The target was a CheY-like chemotaxis protein from Stella: MNGGDGQGLRVLLLEDEALVAMLMEDMLTDLGCVPVGPFAELAEAQAFVRANPQGMDAAIIDINVAGYPSYPLAQMLKETNVPFAFSTGYDVSGIEPEWRQYPWLRKPFMMPDLEQVLATLRSSVPA

The starting binder was a nanobody: DVQLVESGGGVVQPGGSLRLSCVASGYPVSFLSMGWYRQAPGKEREKVAHIATSGSTTYADSAKGRFTISRDESKNTVYLQMNSLRPEDTAAYYCRAADFSRFALYWGQGTLVTVSS

In silico complex, binder last:
């Protein structure tokens, strides 16, 4: 049972719009990933990451959740070496300068866009 | 526009079986990511089973080993075969389709499953 058989990439989702979260969950599932969450509140996602620092391989986090920026979660993921991307309805100018180097997805997006971001995140997962 | 119609619900004794059907119209089921969800009274709606556009399937822990999702492209239909039914499986069951080309979700109207003596 060795040799890296296909357990899917576990991807934490932070998204406060329920329909978008369900769609992203389905997209991830179709790509062979394992959605973690989805979480609709920043505090819940922070609590999960704090309690389960090895419970995800990557994350896709909405840049603004219920009117609050998600940078505190991004900082936690950075500190725990979990690769992540932002999702946003805005262009890059809506991202604070120190965070613009991280991958991001503009909603709405298509499967090839998600595949590309996941490929970037997968190459960043520690061995 | 995708429309989904569920059928096959009913009353069954514990240990029994039911097969739910979800007939899709407006788009081929092979291009849709499809799932079955259920909602018991006073509970939140929960995913039960999922079939990807590729045909790959996944299941909630509560359904594994008892339920099977499948797809028949010739009838444009997705099924949920439910075996070894228990009273806690009592719920309204909903079919959901995701159309990734339109970034859109569609729900059926639901079919009621009751498991009781």
């Amino acid at each position: 049972m060795n040799g890296g058989d296909g357990q899917g990439l576990r991807v934490l989702l932070l998204e406060d719009e329920a329909l978008v979260a369900m769609l992203m969950e389905d997209m991830l599932t179709d790509l062979g990933c394992v959605p973690v969450g989805p979480f609709a509140e920043l505090a819940e996602a922070q609590a999960f990451v704090r309690a389960n620092p090895q419970g995800m391989d990557a994350a896709i986090i909405d840049i603004n959740v219920a009117g609050y920026p998600s940078y505190p979660l991004a900082q936690m993921l950075k500190e725990t070496n979990v690769p992540f991307a932002f999702s946003t309805g805005y262009d890059v100018s809506g991202i604070e300068p120190e965070w613009r180097q991280y991958p991001w997805l503009r909603k709405p997006f298509m499967m090839p866009d998600l595949e590309q971001v996941l490929a970037t995140l997968r190459s960043s997962v520690p061995a | 526009d995708v429309q989904l119609v569920e059928s096959g619900g009913g009353v069954v004794q514990p240990g029994g079986s039911l097969r739910l059907s979800c007939v899709a119209s407006g788009y081929p089921v092979s291009f849709l990511s499809m799932g079955w969800y259920r909602q018991a009274p006073g509970k939140e709606r929960e995913k039960v089973a999922h079939i990807a556009t590729s045909g790959s399937t996944t299941y909630a822990d509560s359904a594994k080993g008892r339920f099977t999702i499948s797809r028949d492209e010739s009838k444009n239909t997705v099924y949920l075969q439910m075996n070894s039914l228990r009273p806690e499986d009592t719920a309204a069951y909903y079919c959901r389709a995701a159309d990734f080309s339109r970034f859109a979700l569609y729900w059926g109207q639901g079919t009621l499953v009751t498991v009781s003596s």

With each chain numbered sequentially, the site comprised the target's helical L19, V20, M22, L23, E25, D26, M27, T29, D30 and M111, and its loop residues K107 to M110. The binder's CDR3 covered the hydrophobic part with F100, F103 and L105, while S33 in CDR1 and H50 and T53 in CDR2 hydrogen-bonded to target D30. Nothing was tested at the bench; all structures and changes in binding were computed. Each design was made from the incumbent, the best so far, and replaced it only if predicted to be better.

With F100Y, the binder was predicted to bind less strongly. Tyrosine kept the phenylalanine's contacts with target L23, D26, M27, D30 and M111, and added hydrogen bonds to D30 and the D26 backbone. However, binder T53 lost its bond to D30 and binder A98 lost touch with D26, so accommodating the hydroxyl may have cost more than it gained.

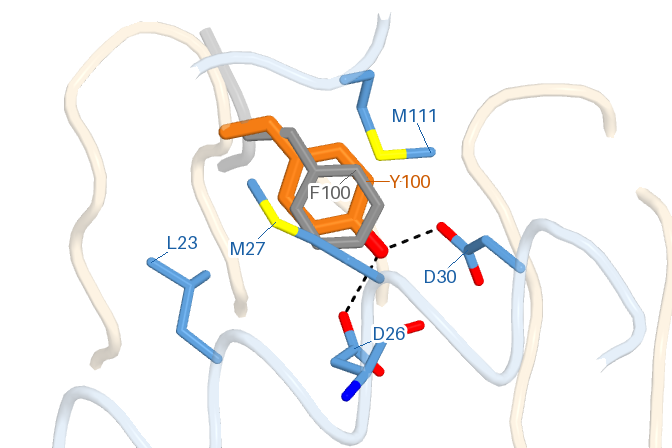
F100Y beside target L23, D26, M27, D30 and M111, with the old side chain gray, the new one orange and target residues blue. Each close-up shows one of several predicted models, with close polar atoms joined by dashes; the text follows the consensus of the predictions, so the two can differ.

Following F103Y/L105P, predicted binding was greatly reduced, and the binder could not be placed reliably. In CDR3, F103 had lain against target V20, L23, M27, P108 and F109, and L105 against L19, M22 and L23. Either a hydroxyl in these greasy surroundings or proline's backbone constraint could have been responsible.

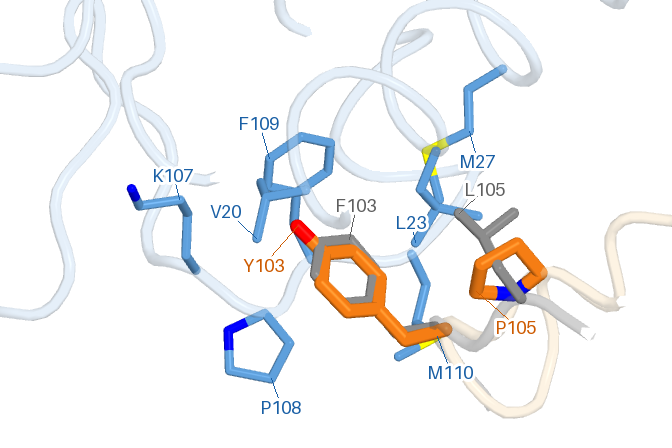
F103Y/L105P with target V20, L23, M27 and K107 to M110.

F100N made for what was likely a far poorer binder, with no dependable bound structure. A small, polar amide presumably could not replace the ring's cover of target L23, M27 and M111.

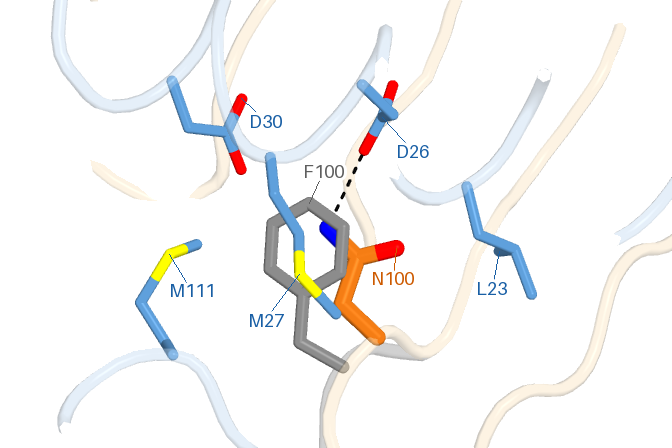
F100N with target L23, D26, M27, D30 and M111.

The A98N/F100V variant, as modelled, seemed much weaker, and its position on the target was uncertain. Valine is hydrophobic but lacks the ring's reach, while asparagine added bulk where binder A98 had met target D26. Their effects could not be separated.

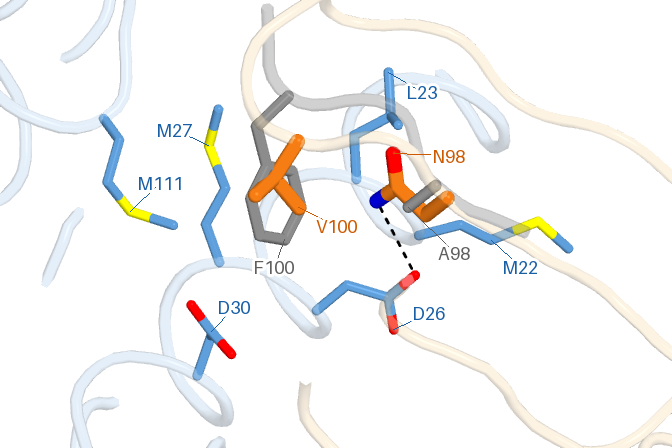
A98N/F100V with target M22, L23, D26, M27, D30 and M111.

Due to S33Q/F100P, the predicted interaction was severely undermined, leaving no trustworthy complex. Glutamine may have been too long to reproduce the serine's hydrogen bond to target D30, and proline both removed the ring and restricted CDR3.

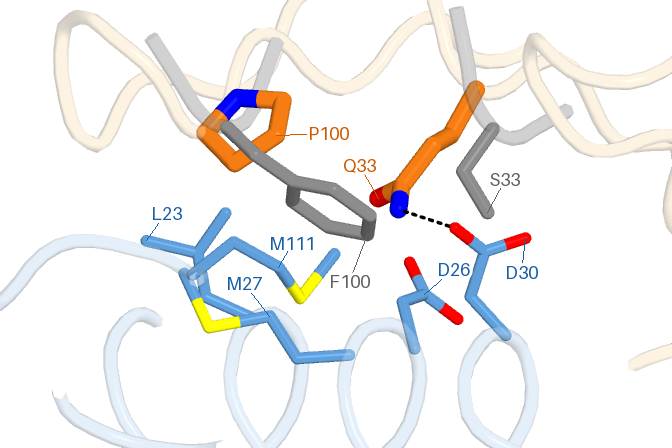
S33Q/F100P with target L23, D26, M27, T29, D30 and M111.

F103M was a probable wash and was not kept. Methionine still touched target L23 and M27 but gave up V20, P108 and F109, and binder F100 slipped off L23. The contacts did not explain why these losses cost so little.

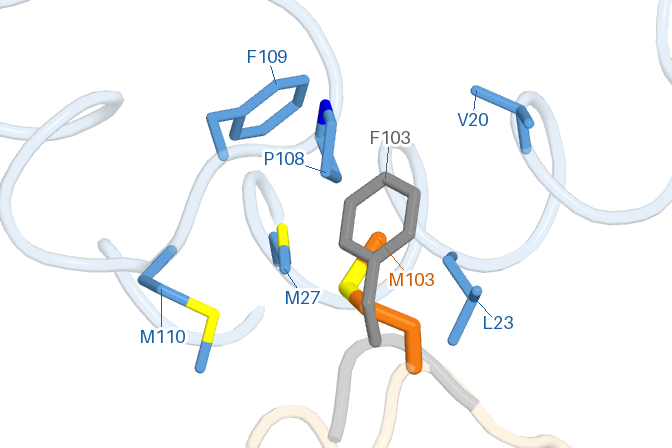
F103M with target V20, L23, M27 and P108 to M110.

Given T53N/F103W, the binder was expected to bind more strongly, and this design became the incumbent. In CDR2, N53 made the same backbone hydrogen bond to target D30 as threonine had. Tryptophan kept all the phenylalanine's partners, reached target K107 and hydrogen-bonded to the F109 backbone. Its broad ring and NH donor plausibly suited this junction of helix and loop, although neither substitution was tried alone.

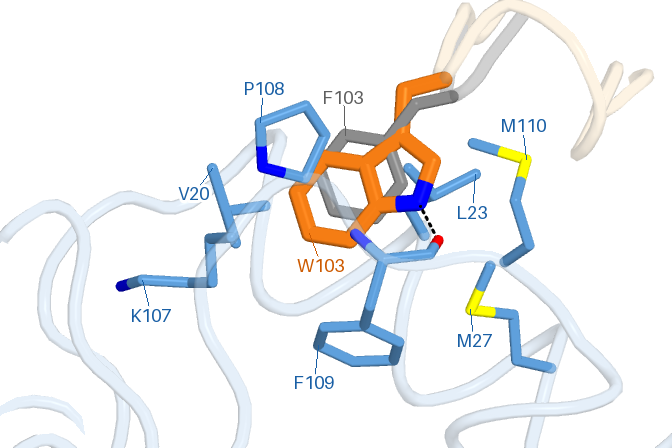
F103W with target V20, L23, M27 and K107 to M110.

After T58V/L105I, modelled binding was enhanced, and both substitutions were carried forward. In CDR2, valine settled against target T29, which threonine had only grazed. In the incumbent, L105 had been touching just target L19 and M22, and isoleucine regained L23. Closer nonpolar contact at either position, or both, could account for the gain.

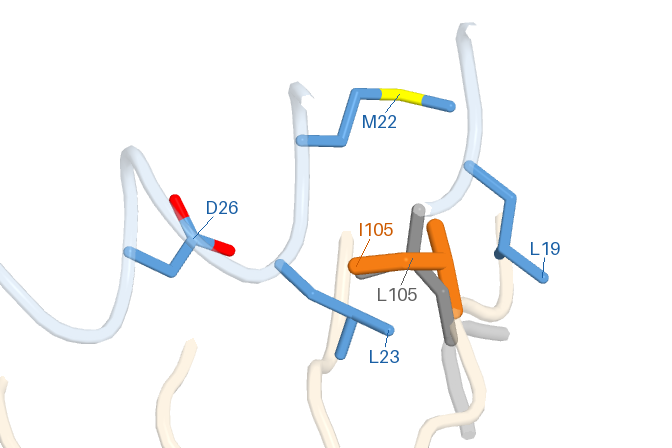
L105I with target L19, M22, L23 and D26.

A52Y/A98Y likely left the binder far poorer than the incumbent, and no convincing complex emerged. The alanines, in CDR2 and CDR3, had sat against target D30 and D26 respectively. There may have been too little room for a tyrosine at one or both positions.

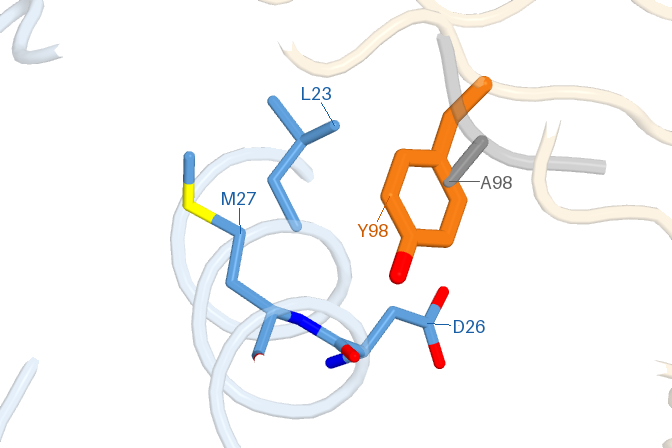
A98Y with target L23, D26 and M27.

Modelled in complex with the target, the N53I variant appeared stronger, and it became the incumbent. Position 53 still hydrogen-bonded to target D30 through its backbone, as it had with threonine and asparagine. The unchanged contact offered no explanation for isoleucine's advantage.

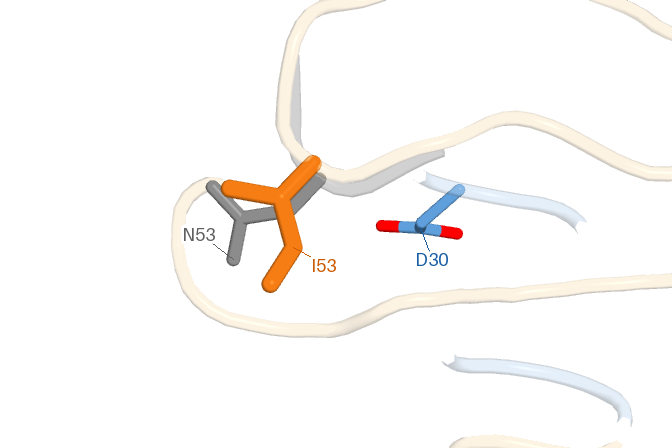
N53I with target D30.

With A52Y/I105Y, the computed interaction was badly weakened. Y52 added target T29 to the alanine's contact with D30. Y105 left target L19, kept M22 and L23, and hydrogen-bonded to D26 and the M22 backbone. But the binder shifted, and its H50 lost contact with target D26 and T29 as well as its bond to D30. The added bulk seemingly displaced a better arrangement.

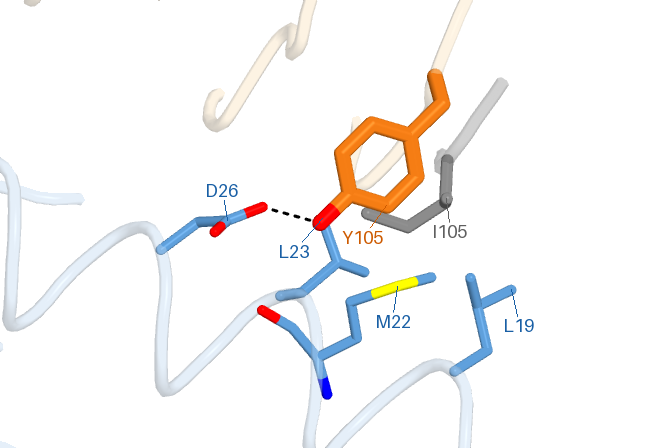
I105Y with target L19, M22, L23 and D26.

S33R/F100H was a probable impairment, and a large one, with no well-defined binding position. Arginine might seem a natural partner for target D30, but it is far longer than the serine that had bonded there. Histidine, meanwhile, offered target M27 and M111 a smaller, more polar ring. Either mismatch might have sufficed.

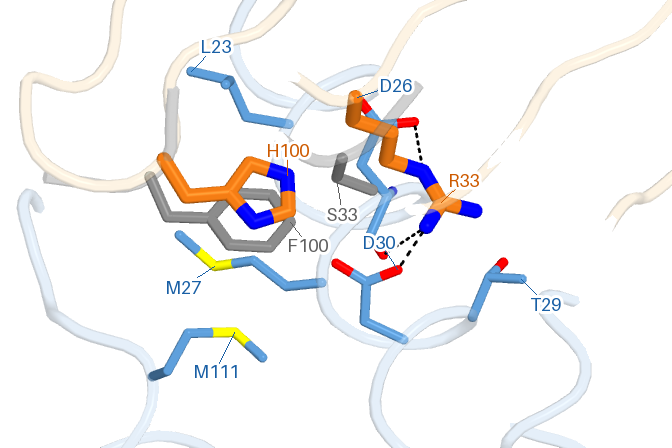
S33R/F100H with target L23, D26, M27, T29, D30 and M111.

Carrying R96L/D99E in CDR3, the binder was predicted to bind less strongly. Arginine had rested against target M22 and formed a salt bridge with D26, whereas leucine merely brushed both. D99 had scarcely reached target L23, and glutamate found no stable partner. Binder K47 picked up a salt bridge with target D26, apparently without making up for the arginine.

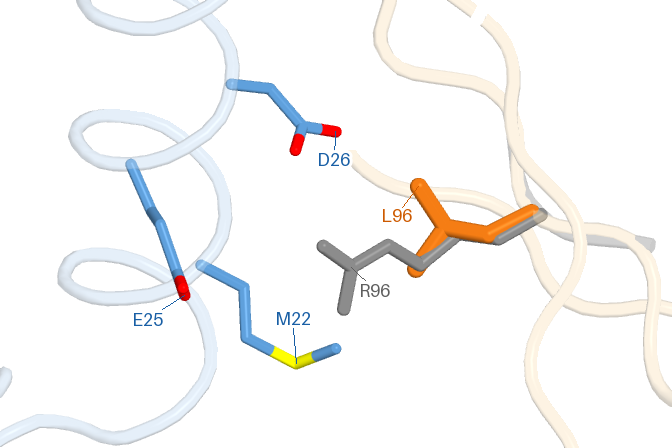
R96L with target M22, E25 and D26.

Following S101A, predicted binding was essentially unaltered, and the incumbent stayed. Serine and alanine both only skimmed target M110, suggesting that this CDR3 hydroxyl contributed little.

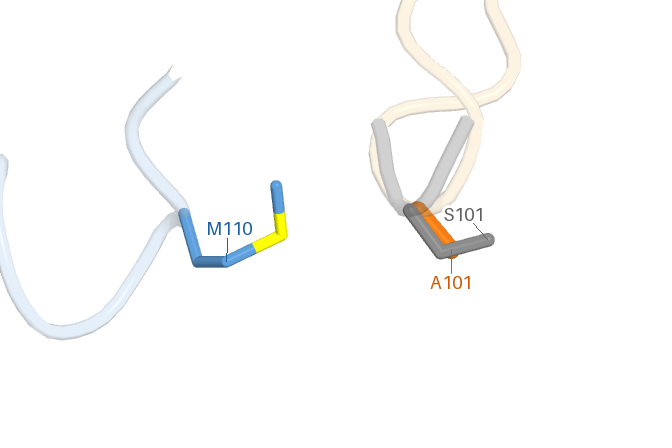
S101A with target M110.

A98W/W103R gave what was likely a much poorer binder, whose placement was unreliable. It put a large ring in the alanine's spot against target D26, and a charge where tryptophan had covered target V20, L23, M27 and K107 to F109. Crowding and the loss of nonpolar cover were both plausible causes.

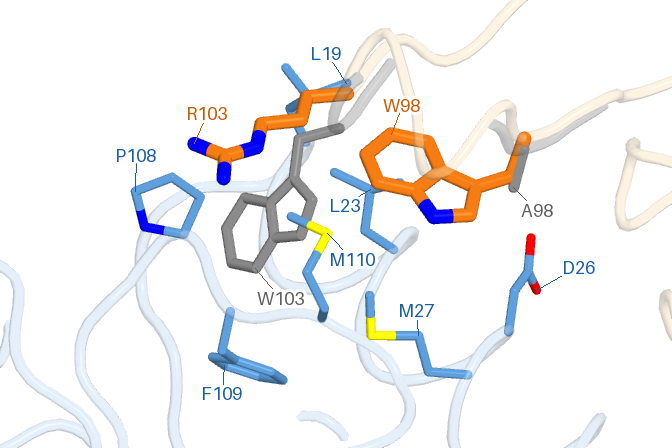
A98W/W103R laid onto the earlier design's pose, with target L19, L23, D26, M27 and P108 to M110.

The modelled I53T/W103Y variant seemed weaker. Threonine kept the backbone bond to target D30, but tyrosine held only L23 and P108 of the tryptophan's partners and lost the bond to F109. New contacts from binder K47 and V58 to target M1, and a salt bridge from K47 to D26, did not compensate. Both substitutions may have contributed, since isoleucine at 53 had helped earlier.

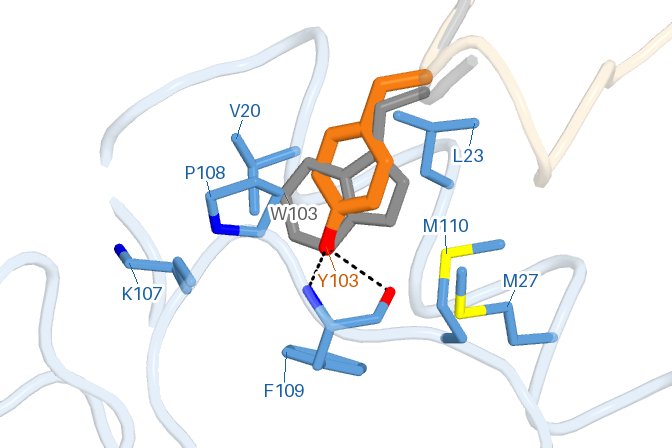
W103Y with target V20, L23, M27 and K107 to M110.

Due to A98P, the predicted interaction was sharply undermined. Proline touched target D26 just as alanine had, although binder H50 lost its contact with that residue. So small a change hardly explained the size of the drop; proline may have strained the CDR3 backbone.

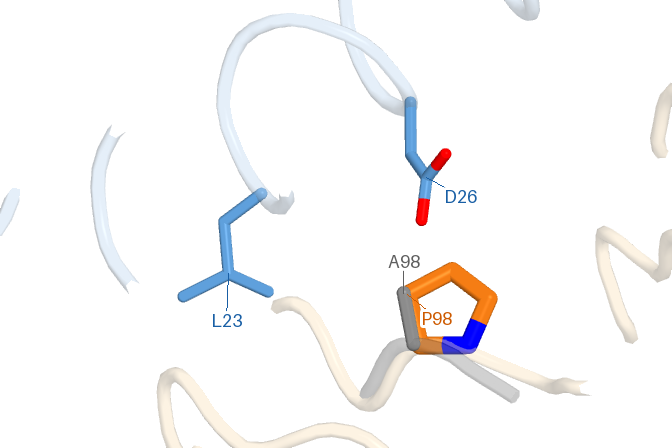
A98P with target L23 and D26.

The best design overall carried T53I/T58V/F103W/L105I. It had a confidently modelled interface and was predicted to bind far better than the start: DVQLVESGGGVVQPGGSLRLSCVASGYPVSFLSMGWYRQAPGKEREKVAHIAISGSTVYADSAKGRFTISRDESKNTVYLQMNSLRPEDTAAYYCRAADFSRWAIYWGQGTLVTVSS

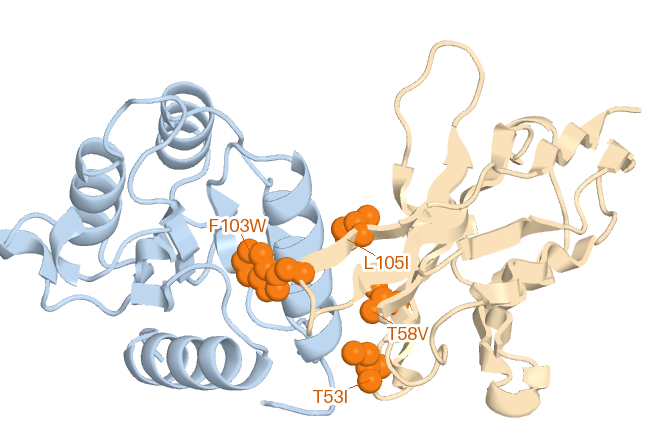
The final complex, with the target pale blue, the binder pale orange and side chains that differ from the start as orange spheres.

For this target, the predictions favored a binder that covered the hydrophobic patch with CDR3 while preserving its polar links to the two aspartates. Binder position 100 called for phenylalanine against target M27 and M111; every replacement fared worse, even tyrosine. Position 103 did best with tryptophan, spanning target V20, L23, M27 and K107 to F109 and bonding to the loop backbone, though methionine had matched phenylalanine there. Branched aliphatic side chains were favored at 105, against target L19, M22 and L23, at 58, against T29, and at 53, although only isoleucine at 53 was shown to help on its own.

On the polar side, the predictions favored keeping binder R96 paired with target D26, and binder S33, H50 and the backbone of 53 bonded to target D30. Binder positions 52 and 98 were best left as alanine, while 101 accepted serine or alanine. They argued against bulk at 33, 52 and 98, against proline at 98, 100 and 105, and against new hydrogen bonds gained at the expense of existing contacts, with the caveat that many of these substitutions were tried only in pairs.